# Nanobody substitutions against a hydrogenase expression/formation protein

The target is a hydrogenase expression/formation protein from Gammaproteobacteria, possibly a single domain of it.

Target sequence: MPSPLVERLIEELNYPHLSEENFESFIQKEEFSVLFLTEQPKQFPESNDVAVILPELIKAFPKLTPAVVSTDYERELRGRYNFRAYPALVFLKQGKYLGDITKVRNWDEYMSMISDLLSKEPTCDPGIGTPVVFNPGPASCGH

Starting nanobody, numbered sequentially along the chain: EVQLVESGGGLVQAGGSLRLSCVASGIEEDEEFEAWYRQPPGNERDWVATIFEDPAFYADSVKGRFTVSRDNAKNTLYLQMNSLEPEDTATYYCWDAEYKIWGQGTLVTVSS

Co-folded model of the target and the binder:
Amino acid sequence: MPSPLVERLIEELNYPHLSEENFESFIQKEEFSVLFLTEQPKQFPESNDVAVILPELIKAFPKLTPAVVSTDYERELRGRYNFRAYPALVFLKQGKYLGDITKVRNWDEYMSMISDLLSKEPTCDPGIGTPVVFNPGPASCGH
Amino acid sequence: EVQLVESGGGLVQAGGSLRLSCVASGIEEDEEFEAWYRQPPGNERDWVATIFEDPAFYADSVKGRFTVSRDNAKNTLYLQMNSLEPEDTATYYCWDAEYKIWGQGTLVTVSS
């Protein structure tokens, strides 16, 4: 069960709440998206900290469409995006992976890290047994 | 060395009030991202309130009764608790998001 601060994102700020049923359609529709993965337990202070900061990050980077990942679905996405710690923000461009930011960071770190992520070309998902280093054609995620 | 020290806890009758303080030492700059949590006896630590720069956020169970505030000149975070109920009985902790540290806690007991 999400913390009250995470619930505010969904209920008051109307952030999409993503599960297996709507995840793929959401990420394919949005030009840039940021996925918020909180882990349980609901009282983890770093997840609350990110839940407070995330709306401010969206104000700073308005091209991002935020979404909260359902706790029941988070473990599948941890495997797909191969991040190592919670809380996590996973950044996508048109459904393809840009990168992630785990744990709580300082404001200046978020500004620098997100600016860099948004300037990159997306890749295939890091957790789907795809070689990341060499793909001679266009970035292909058809595995 | 950065430390957070809570104070102001004690025994109070239902309907009463207490003001908790959390003094940060070893810090020379203003803190802008702090929170209060509480741990009822035998239970997990629950979020109570957060202050981030100007706005404050509250758990539904304490809205309208508790107020978080900060005195930057004293590096002190406050929690004003009014209309206390027995369910507010807990050890109260402050949390600093920048340093990722907890205080030692201060016990609040609300008797019926």
């Amino acid at each position: 069960m999400p913390s009250p601060l995470v619930e505010r994102l969904i209920e008051e700020l109307n952030y999409p709440h993503l599960s297996e049923e709507n995840f793929e359609s959401f990420i394919q529709k949005e030009e840039f998206s940021v996925l918020f993965l909180t882990e349980q337990p609901k009282q983890f202070p770093e997840s609350n900290d990110v839940a407070v900061i995330l709306p401010e990050l969206i104000k700073a980077f308005p091209k991002l469409t935020p979404a909260v990942v359902s706790t029941d679905y988070e473990r599948e996405l941890r495997g797909r995006y191969n991040f190592r710690a919670y809380p996590a923000l996973v950044f996508l461009k048109q459904g393809k992976y840009l990168g992630d930011i785990t744990k709580v960071r300082n404001w200046d770190e978020y500004m620098s890290m997100i600016s860099d992520l948004l300037s990159k070309e997306p890749t295939c998902d890091p957790g789907i047994g795809t070689p990341v280093v060499f793909n001679p054609g266009p970035a292909s995620c058809g595995h | 060395e950065v430390q957070l020290v809570e104070s102001g806890g004690g025994l109070v009758q239902a309907g009463g009030s207490l003001r908790l303080s959390c003094v940060a030492s070893g810090i020379e700059e203003d803190e802008e991202f702090e929170a209060w949590y509480r741990q009822p006896p035998g239970n997990e630590r629950d979020w109570v309130a957060t202050i981030f720069e100007d706005p404050a956020f509250y758990a539904d169970s304490v809205k309208g009764r508790f107020t978080v505030s900060r005195d930057n000149a004293k590096n002190t975070l406050y929690l004003q608790m009014n209309s206390l109920e027995p369910e507010d009985t807990a050890t109260y902790y402050c949390w600093d998001a920048e340093y990722k540290i907890w205080g030692q806690g201060t016990l609040v007991t609300v008797s019926s």

All structures and binding effects described here are predicted by computation rather than measured in a laboratory.

## Variant 1

Q: With the starting nanobody as the reference, what does Phe52→Val/Lys100→Ala do?

A: The pair is predicted to be strongly deleterious. In the reference, Phe52 in CDR2 rests against target Val52, and Lys100 in CDR3 against target Val104. Shortening both may remove useful packing, but the variant cannot be placed reliably on the target, and neither substitution can be singled out.

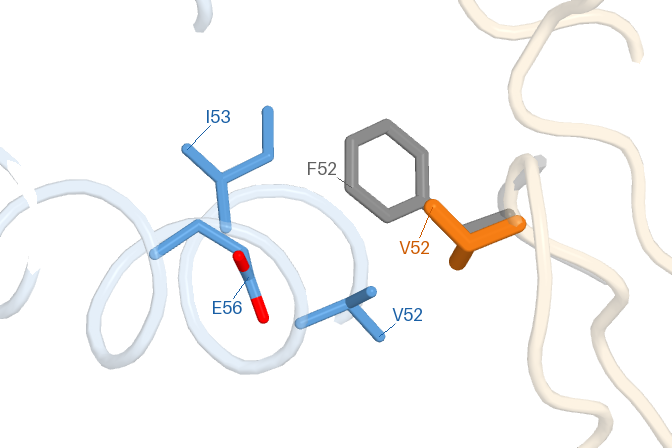
Phe52→Val overlaid on the reference pose near target Val52, Ile53 and Glu56, with the old side chain gray, the new one orange and target residues blue. Here and below, any dashes link polar atoms that lie close in one sampled model; the description keeps to bonds found in a majority of the models.

## Variant 2

Q: How does Pro55→Val, in the binder's CDR2, compare with the reference?

A: This variant is expected to be a stronger binder and becomes the reference. Neither proline nor valine makes lasting contact with the target, so contacts do not explain the gain. Releasing proline's backbone constraint may let the loop settle more favorably.

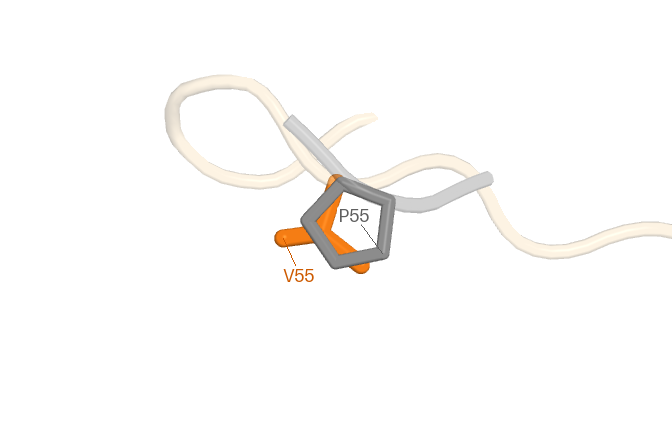
Pro55→Val, with no target residue near enough to be drawn.

## Variant 3

Q: What follows from Lys100→Tyr in the binder's CDR3?

A: A much weaker binder is expected. Lys100 lies against target Val104 and hydrogen-bonds to its backbone, whereas the tyrosine variant has no dependable binding geometry. A rigid, neutral ring probably makes a poor replacement for a flexible, positive side chain near the target's acidic Glu46 and Asp49.

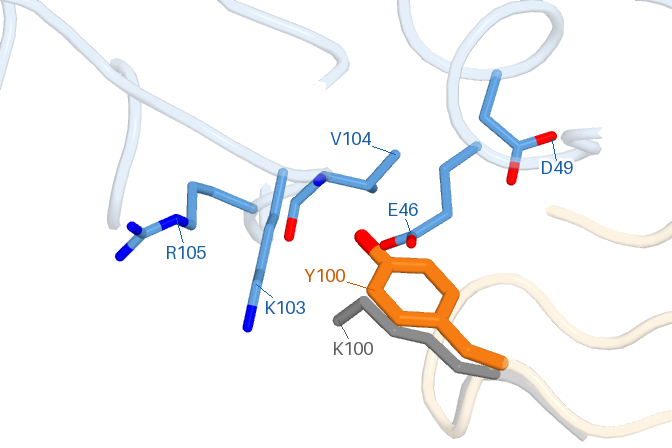
Lys100→Tyr overlaid on the reference pose, with target Glu46, Asp49, Lys103, Val104 and Arg105.

## Variant 4

Q: Phe57→Tyr/Trp95→Phe keeps both binder positions aromatic. How does it fare?

A: It is predicted to be highly deleterious. Phe57 in CDR2 contacts target Leu5, Arg8 and Val52, while Trp95 in CDR3 sits against target Pro45 and hydrogen-bonds to Asp49. The new contacts are uncertain. Phenylalanine cannot donate that hydrogen bond, and tyrosine brings a hydroxyl to a largely nonpolar patch, so either could contribute.

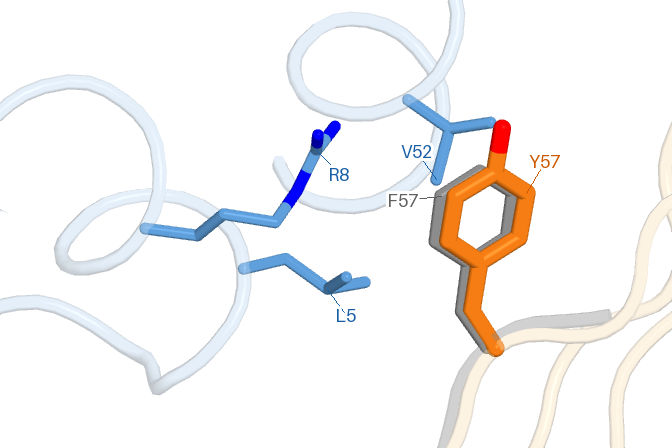
Phe57→Tyr superimposed on the reference pose beside target Leu5, Arg8 and Val52.

## Variant 5

Q: What is the effect of Phe33→Ile/Trp95→Glu on the nanobody?

A: Predicted binding is far weaker. In the reference, Phe33 in CDR1 covers Asp49, Val52 and Ile53 on a target helix, and Trp95 bonds to that same Asp49. No trustworthy complex emerges for the variant. Glutamate may be repelled by the aspartate, although its effect cannot be separated from that of isoleucine.

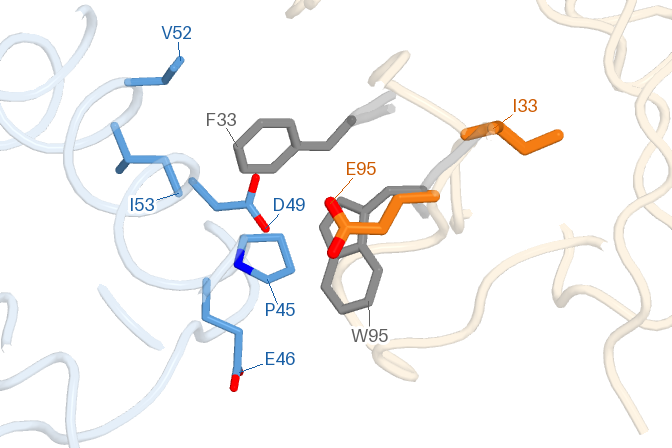
Phe33→Ile/Trp95→Glu overlaid on the reference pose, with target Pro45, Glu46, Asp49, Val52 and Ile53.

## Variant 6

Q: How does the binder respond to Thr50→Gln/Trp95→Phe?

A: The combination is predicted to be severely deleterious. Thr50 in CDR2 only grazes target Leu5 and Val52, and where glutamine would sit is unresolved because the variant's placement is unreliable. The longer side chain might crowd the interface, while Phe95 again lacks the ring NH that bonds to target Asp49.

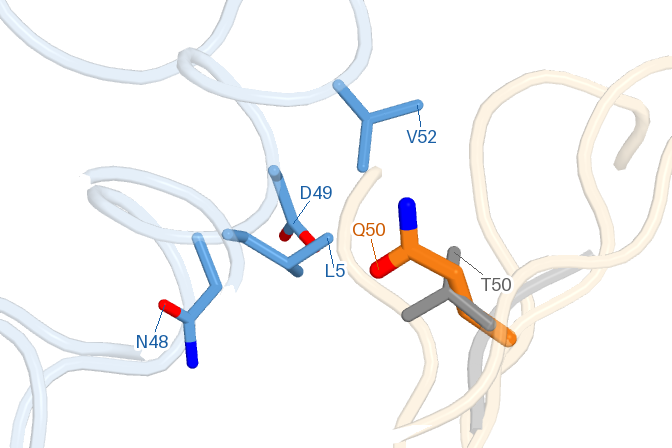
Thr50→Gln superimposed on the reference pose among target Leu5, Asn48, Asp49 and Val52.

## Variant 7

Q: Glu29→Ile/Phe57→Asp removes one negative charge from the binder and adds another. What results?

A: The variant is expected to be a much weaker binder. Glu29 in CDR1 has no regular target partner, whereas Phe57 meets target Leu5, Arg8 and Val52. Aspartate could in principle pair with the arginine, but no convincing bound arrangement appears. Lost nonpolar packing at position 57 is a plausible, unisolated cause.

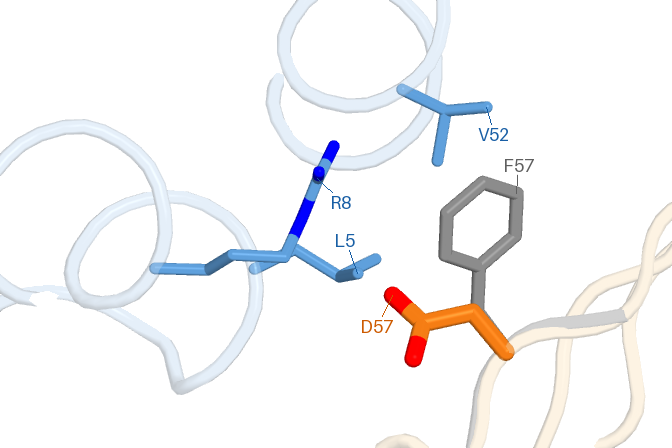
Phe57→Asp overlaid on the reference pose near target Leu5, Arg8 and Val52.

## Variant 8

Q: What happens with Phe33→Leu/Phe57→Tyr in the binder's CDR1 and CDR2?

A: A large loss of binding is predicted, so the reference still carries only Pro55→Val. The two phenylalanines share target Val52, with Phe33 also reaching Asp49 and Ile53, and Phe57 reaching Leu5 and Arg8. The variant's contacts cannot be assigned with confidence. Tyr57 also appears in variant 4, which casts suspicion on its hydroxyl without proving it responsible.

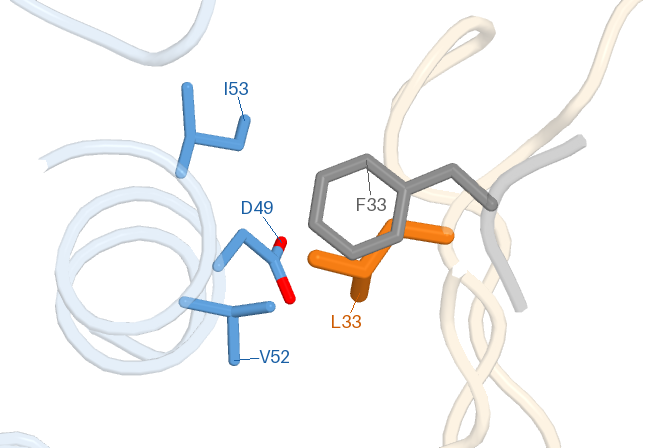
Phe33→Leu beside target Asp49, Val52 and Ile53.

## Variant 9

Q: Where does Asp30→Gly/Phe57→Leu leave the binder?

A: The pair is predicted to be beneficial, and both substitutions are carried forward. Leu57 keeps the contacts with target Leu5, Arg8 and Val52, suggesting that this patch suits a nonpolar side chain and needs no ring. Position 30 in CDR1 has no persistent contact before or after. The gain, which could come from either change, occurs even though binder Lys100 loses its hydrogen bond to the target's Val104 backbone.

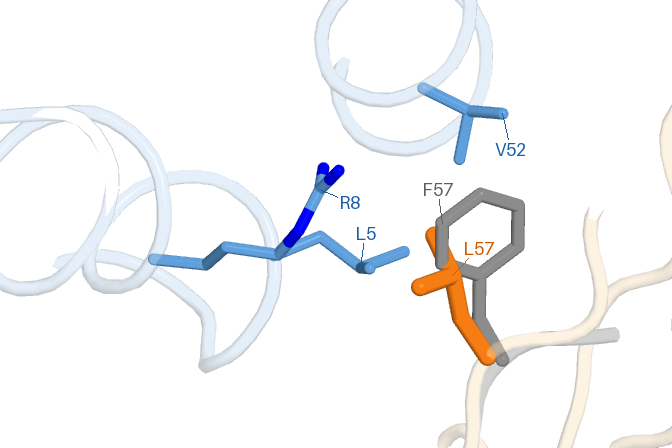
Phe57→Leu with target Leu5, Arg8 and Val52.

## Variant 10

Q: What does Trp95→His/Ala97→Leu do in the binder's CDR3?

A: It is expected to give a far weaker binder. In the reference, Trp95 engages target Pro45 and Asp49, and Ala97 sits against Asp49 too. The variant's geometry is too uncertain to read. Histidine offers less surface to the proline, and leucine may press nonpolar bulk against the aspartate.

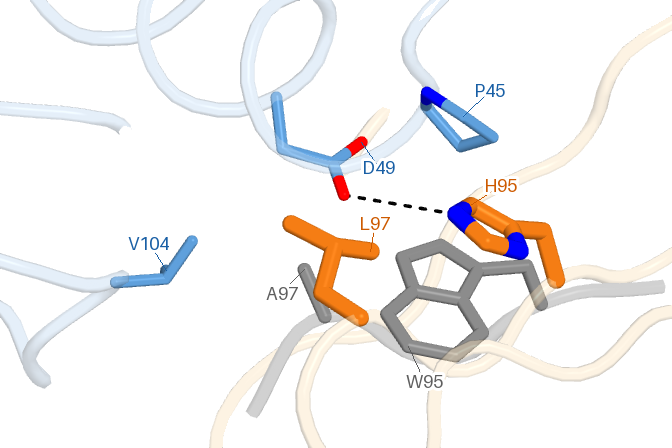
Trp95→His/Ala97→Leu near target Pro45, Asp49 and Val104.

## Variant 11

Q: How does a nanobody with Glu53→Phe/Ala97→Ser compare with the reference?

A: Stronger binding is predicted, making this the new reference. Ser97 keeps alanine's contact with target Asp49 and adds a hydrogen bond to it, while binder Lys100 regains its bond to the target's Val104 backbone. Position 53 in CDR2 makes no consistent contact in either form here. A small hydroxyl donor beside the carboxylate is the likelier explanation, though serine is not tested alone.

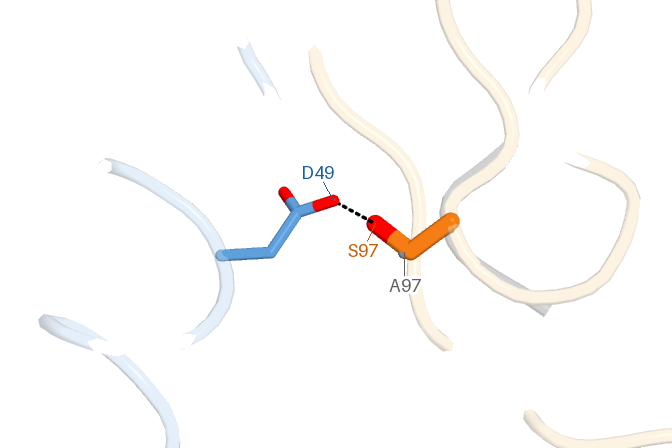
Ala97→Ser next to target Asp49.

## Variant 12

Q: What is predicted for the binder substitutions Glu31→Lys/Trp95→Val?

A: Together they are predicted to be strongly deleterious. Glu31 in CDR1 contacts target Asn106 and Trp107 and hydrogen-bonds to the Trp107 backbone, and lysine keeps none of this. Val95 still meets target Pro45 but cannot bond to Asp49. Elsewhere, binder Phe33 trades target Val52 for Val104, and binder Ser97 shifts its packing from Asp49 to Pro45. Either lost hydrogen bond could matter.

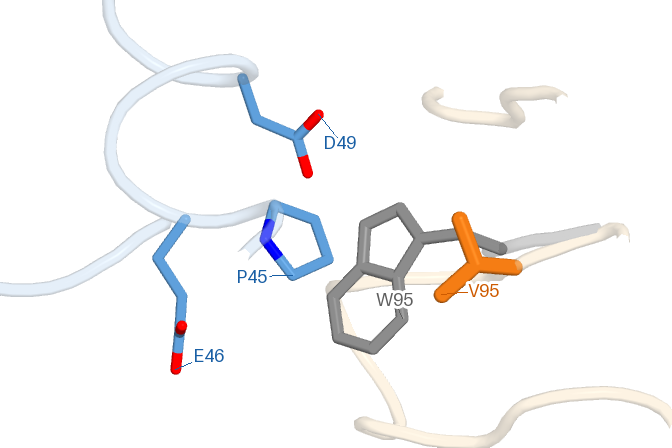
Trp95→Val with target Pro45, Glu46 and Asp49.

## Variant 13

Q: What comes of Phe52→Ala alone, in the binder's CDR2?

A: The result is expected to be a much weaker binder. Phe52 now spans target Val52, Ile53, Glu56 and Trp107, whereas alanine just brushes Val52. Binder Glu31 also loses its hold on target Asn106 and Trp107, although Glu32 picks up the backbone hydrogen bond. This single substitution suggests that the ring supplies packing that a methyl group cannot, consistent with variant 1.

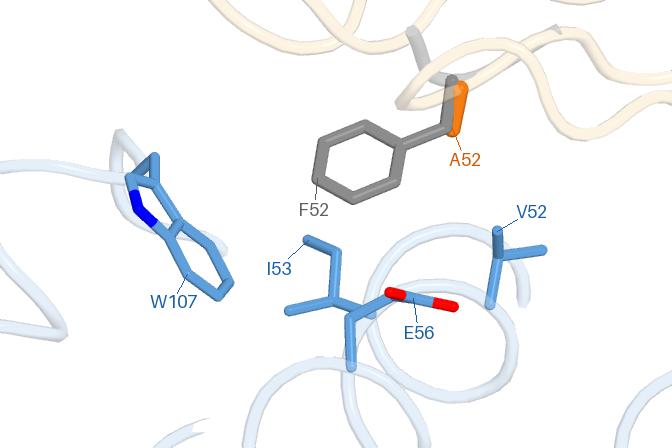
Phe52→Ala among target Val52, Ile53, Glu56 and Trp107.

## Variant 14

Q: How does Phe33→Leu fare by itself in the binder's CDR1?

A: The substitution is predicted to be beneficial and joins the reference. Leucine touches the same target residues, Asp49, Val52 and Ile53. Binder Glu32 takes over from Glu31, contacting target Asn106 and Trp107 and bonding to the Trp107 backbone. The smaller side chain may let CDR1 seat more comfortably. This also points toward Tyr57 as the problem in variant 8, although the surrounding sequence differs.

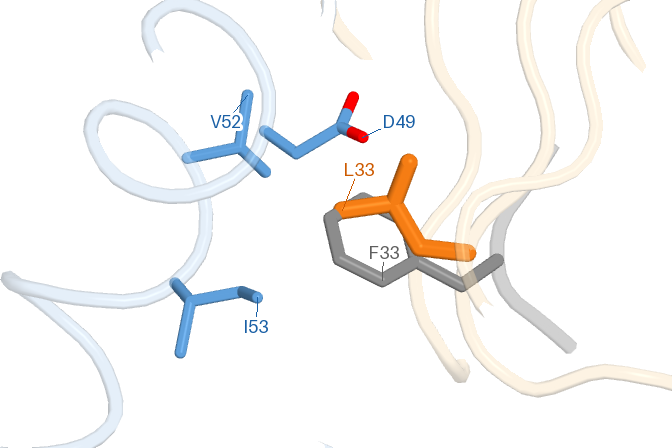
Phe33→Leu with target Asp49, Val52 and Ile53.

## Variant 15

Q: What effect does Glu32→Thr/Thr50→Tyr have on the binder?

A: Weaker binding is expected. Where Thr50 meets only target Val52, tyrosine also reaches Leu5, Asn48 and Asp49 and hydrogen-bonds to Asp49. Thr32, however, gives up glutamate's contacts with target Asn106 and Trp107, including the backbone bond. That loss may outweigh the additions, or the tyrosine may itself fit poorly: added contacts do not guarantee a gain.

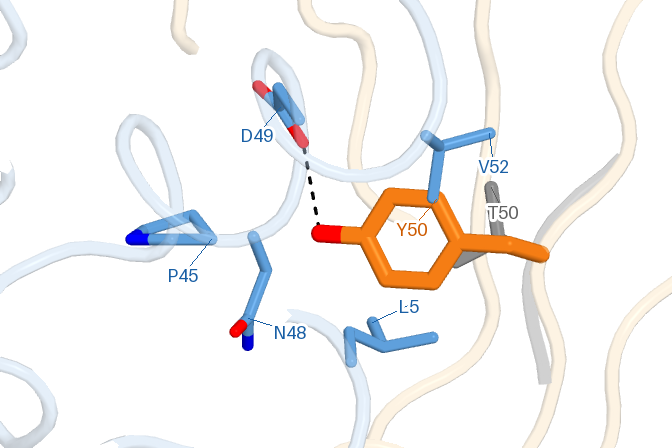
Thr50→Tyr among target Leu5, Pro45, Asn48, Asp49 and Val52.

## Variant 16

Q: Glu32→Phe/Leu33→Phe puts neighboring rings in the binder's CDR1. What is the outcome?

A: The prediction is strongly deleterious. Phe32 fails to keep Glu32's hold on target Asn106 and Trp107. Phe33 retains target Asp49 and Ile53 but exchanges Val52 for Val104. The binder also loses Ser97's hydrogen bond to Asp49 and Lys100's salt bridge to target Glu46, suggesting that the disturbance spreads to CDR3.

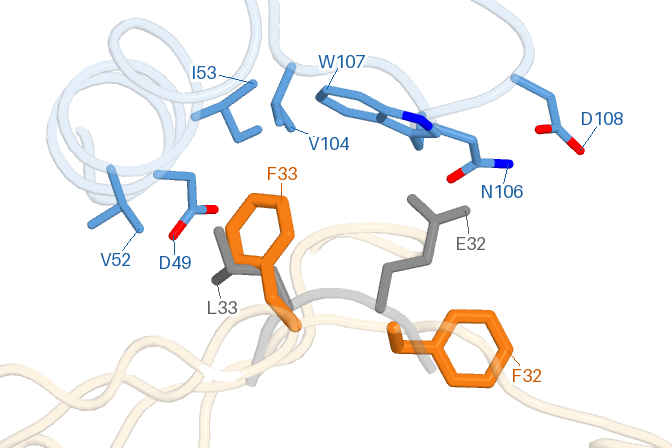
Glu32→Phe/Leu33→Phe near target Asp49, Val52, Ile53, Val104, Asn106 and Trp107.

## Variant 17

Q: What does Trp95→Met do as the only change to the binder?

A: This variant is expected to be a weaker binder. Tryptophan's packing against target Pro45 and hydrogen bond to Asp49 give way to a marginal contact with Asp49. Binder Glu32 also disengages from target Asn106 and Trp107. Hydrophobicity alone seems insufficient here, as methionine has neither a broad ring nor a hydrogen-bond donor.

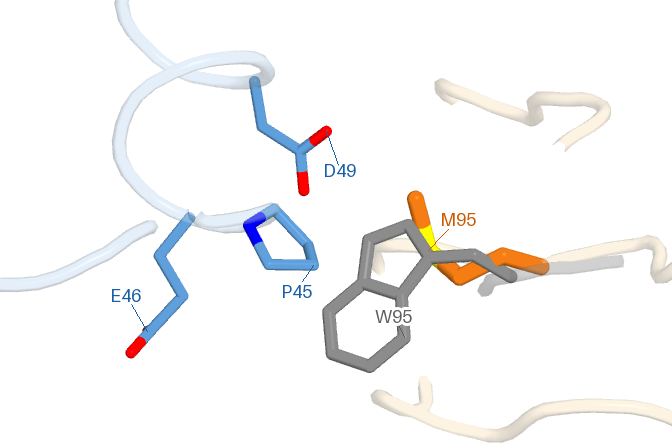
Trp95→Met beside target Pro45, Glu46 and Asp49.

## Variant 18

Q: How does the nanobody respond to Leu33→Asn/Ser97→Asn?

A: The pair is predicted to be highly deleterious, and the reference stands. Asn33 only skims target Asp49, Val52 and Ile53, which leucine covers. Asn97 lies against target Asp49 and Val104 without serine's hydrogen bond. Binder Glu32 loses target Trp107, and Lys100 loses its salt bridge to Glu46. Asparagine may be too polar at position 33, too large at 97, or both.

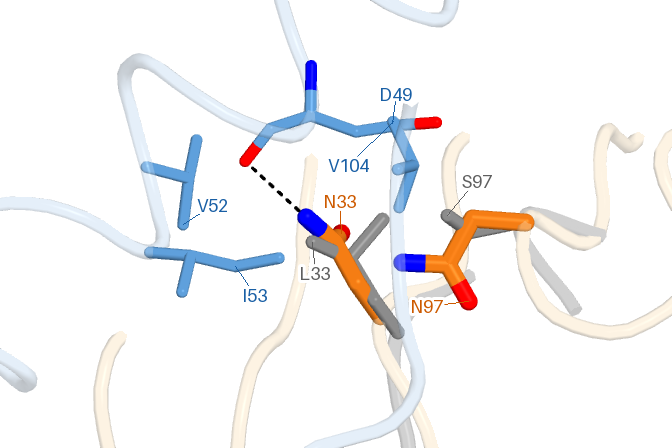
Leu33→Asn/Ser97→Asn with target Asp49, Val52, Ile53 and Val104.

## The final design and the target's preferences

The best design overall is variant 14, which carries Asp30→Gly/Phe33→Leu/Glu53→Phe/Pro55→Val/Phe57→Leu/Ala97→Ser. It is expected to be a much stronger binder than the starting nanobody, and its interface is modelled with confidence.

Final sequence: EVQLVESGGGLVQAGGSLRLSCVASGIEEGEELEAWYRQPPGNERDWVATIFFDVALYADSVKGRFTVSRDNAKNTLYLQMNSLEPEDTATYYCWDSEYKIWGQGTLVTVSS

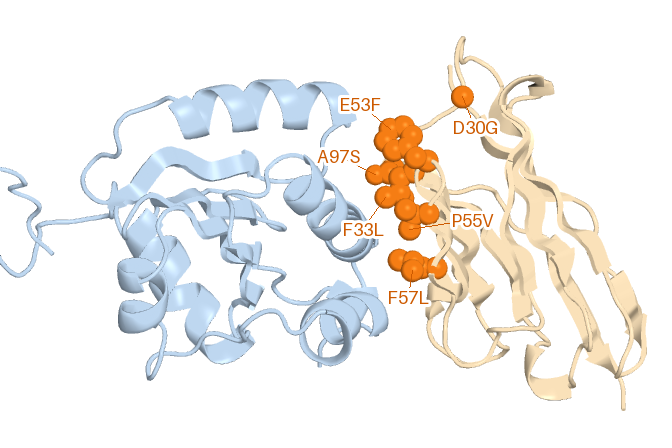
The whole final complex, with the target pale blue, the binder pale orange and side chains that differ from the start as orange spheres.

The predictions favor nonpolar cover around the target's helical Val52. Binder Phe52 provides a large ring that also reaches target Ile53, Glu56 and Trp107, while leucine suits binder positions 33 and 57. Phe53 contacts target Trp107 in the final model. The binder's framework contributes through residues that are never varied: Trp47 against target Pro4 and Leu5, and Tyr37 and Trp102 against Pro45, with Tyr37 also bonding to Asn48.

Around this patch, the predictions favor well-matched polar groups. Binder Trp95 rests on target Pro45 and joins the small Ser97 in hydrogen-bonding to Asp49. Binder Lys100 pairs with target Glu46 and bonds to the Val104 backbone, and binder Glu32 bonds to the target's Trp107 backbone.

The clearest changes to avoid in the binder, each predicted to be deleterious alone, are alanine at 52, methionine at 95 and tyrosine at 100. Paired substitutions argue less directly against the other Trp95 replacements tried, tyrosine or aspartate at 57, asparagine at 33, larger residues at 50 or 97, and removal of the CDR1 glutamate that holds target Trp107.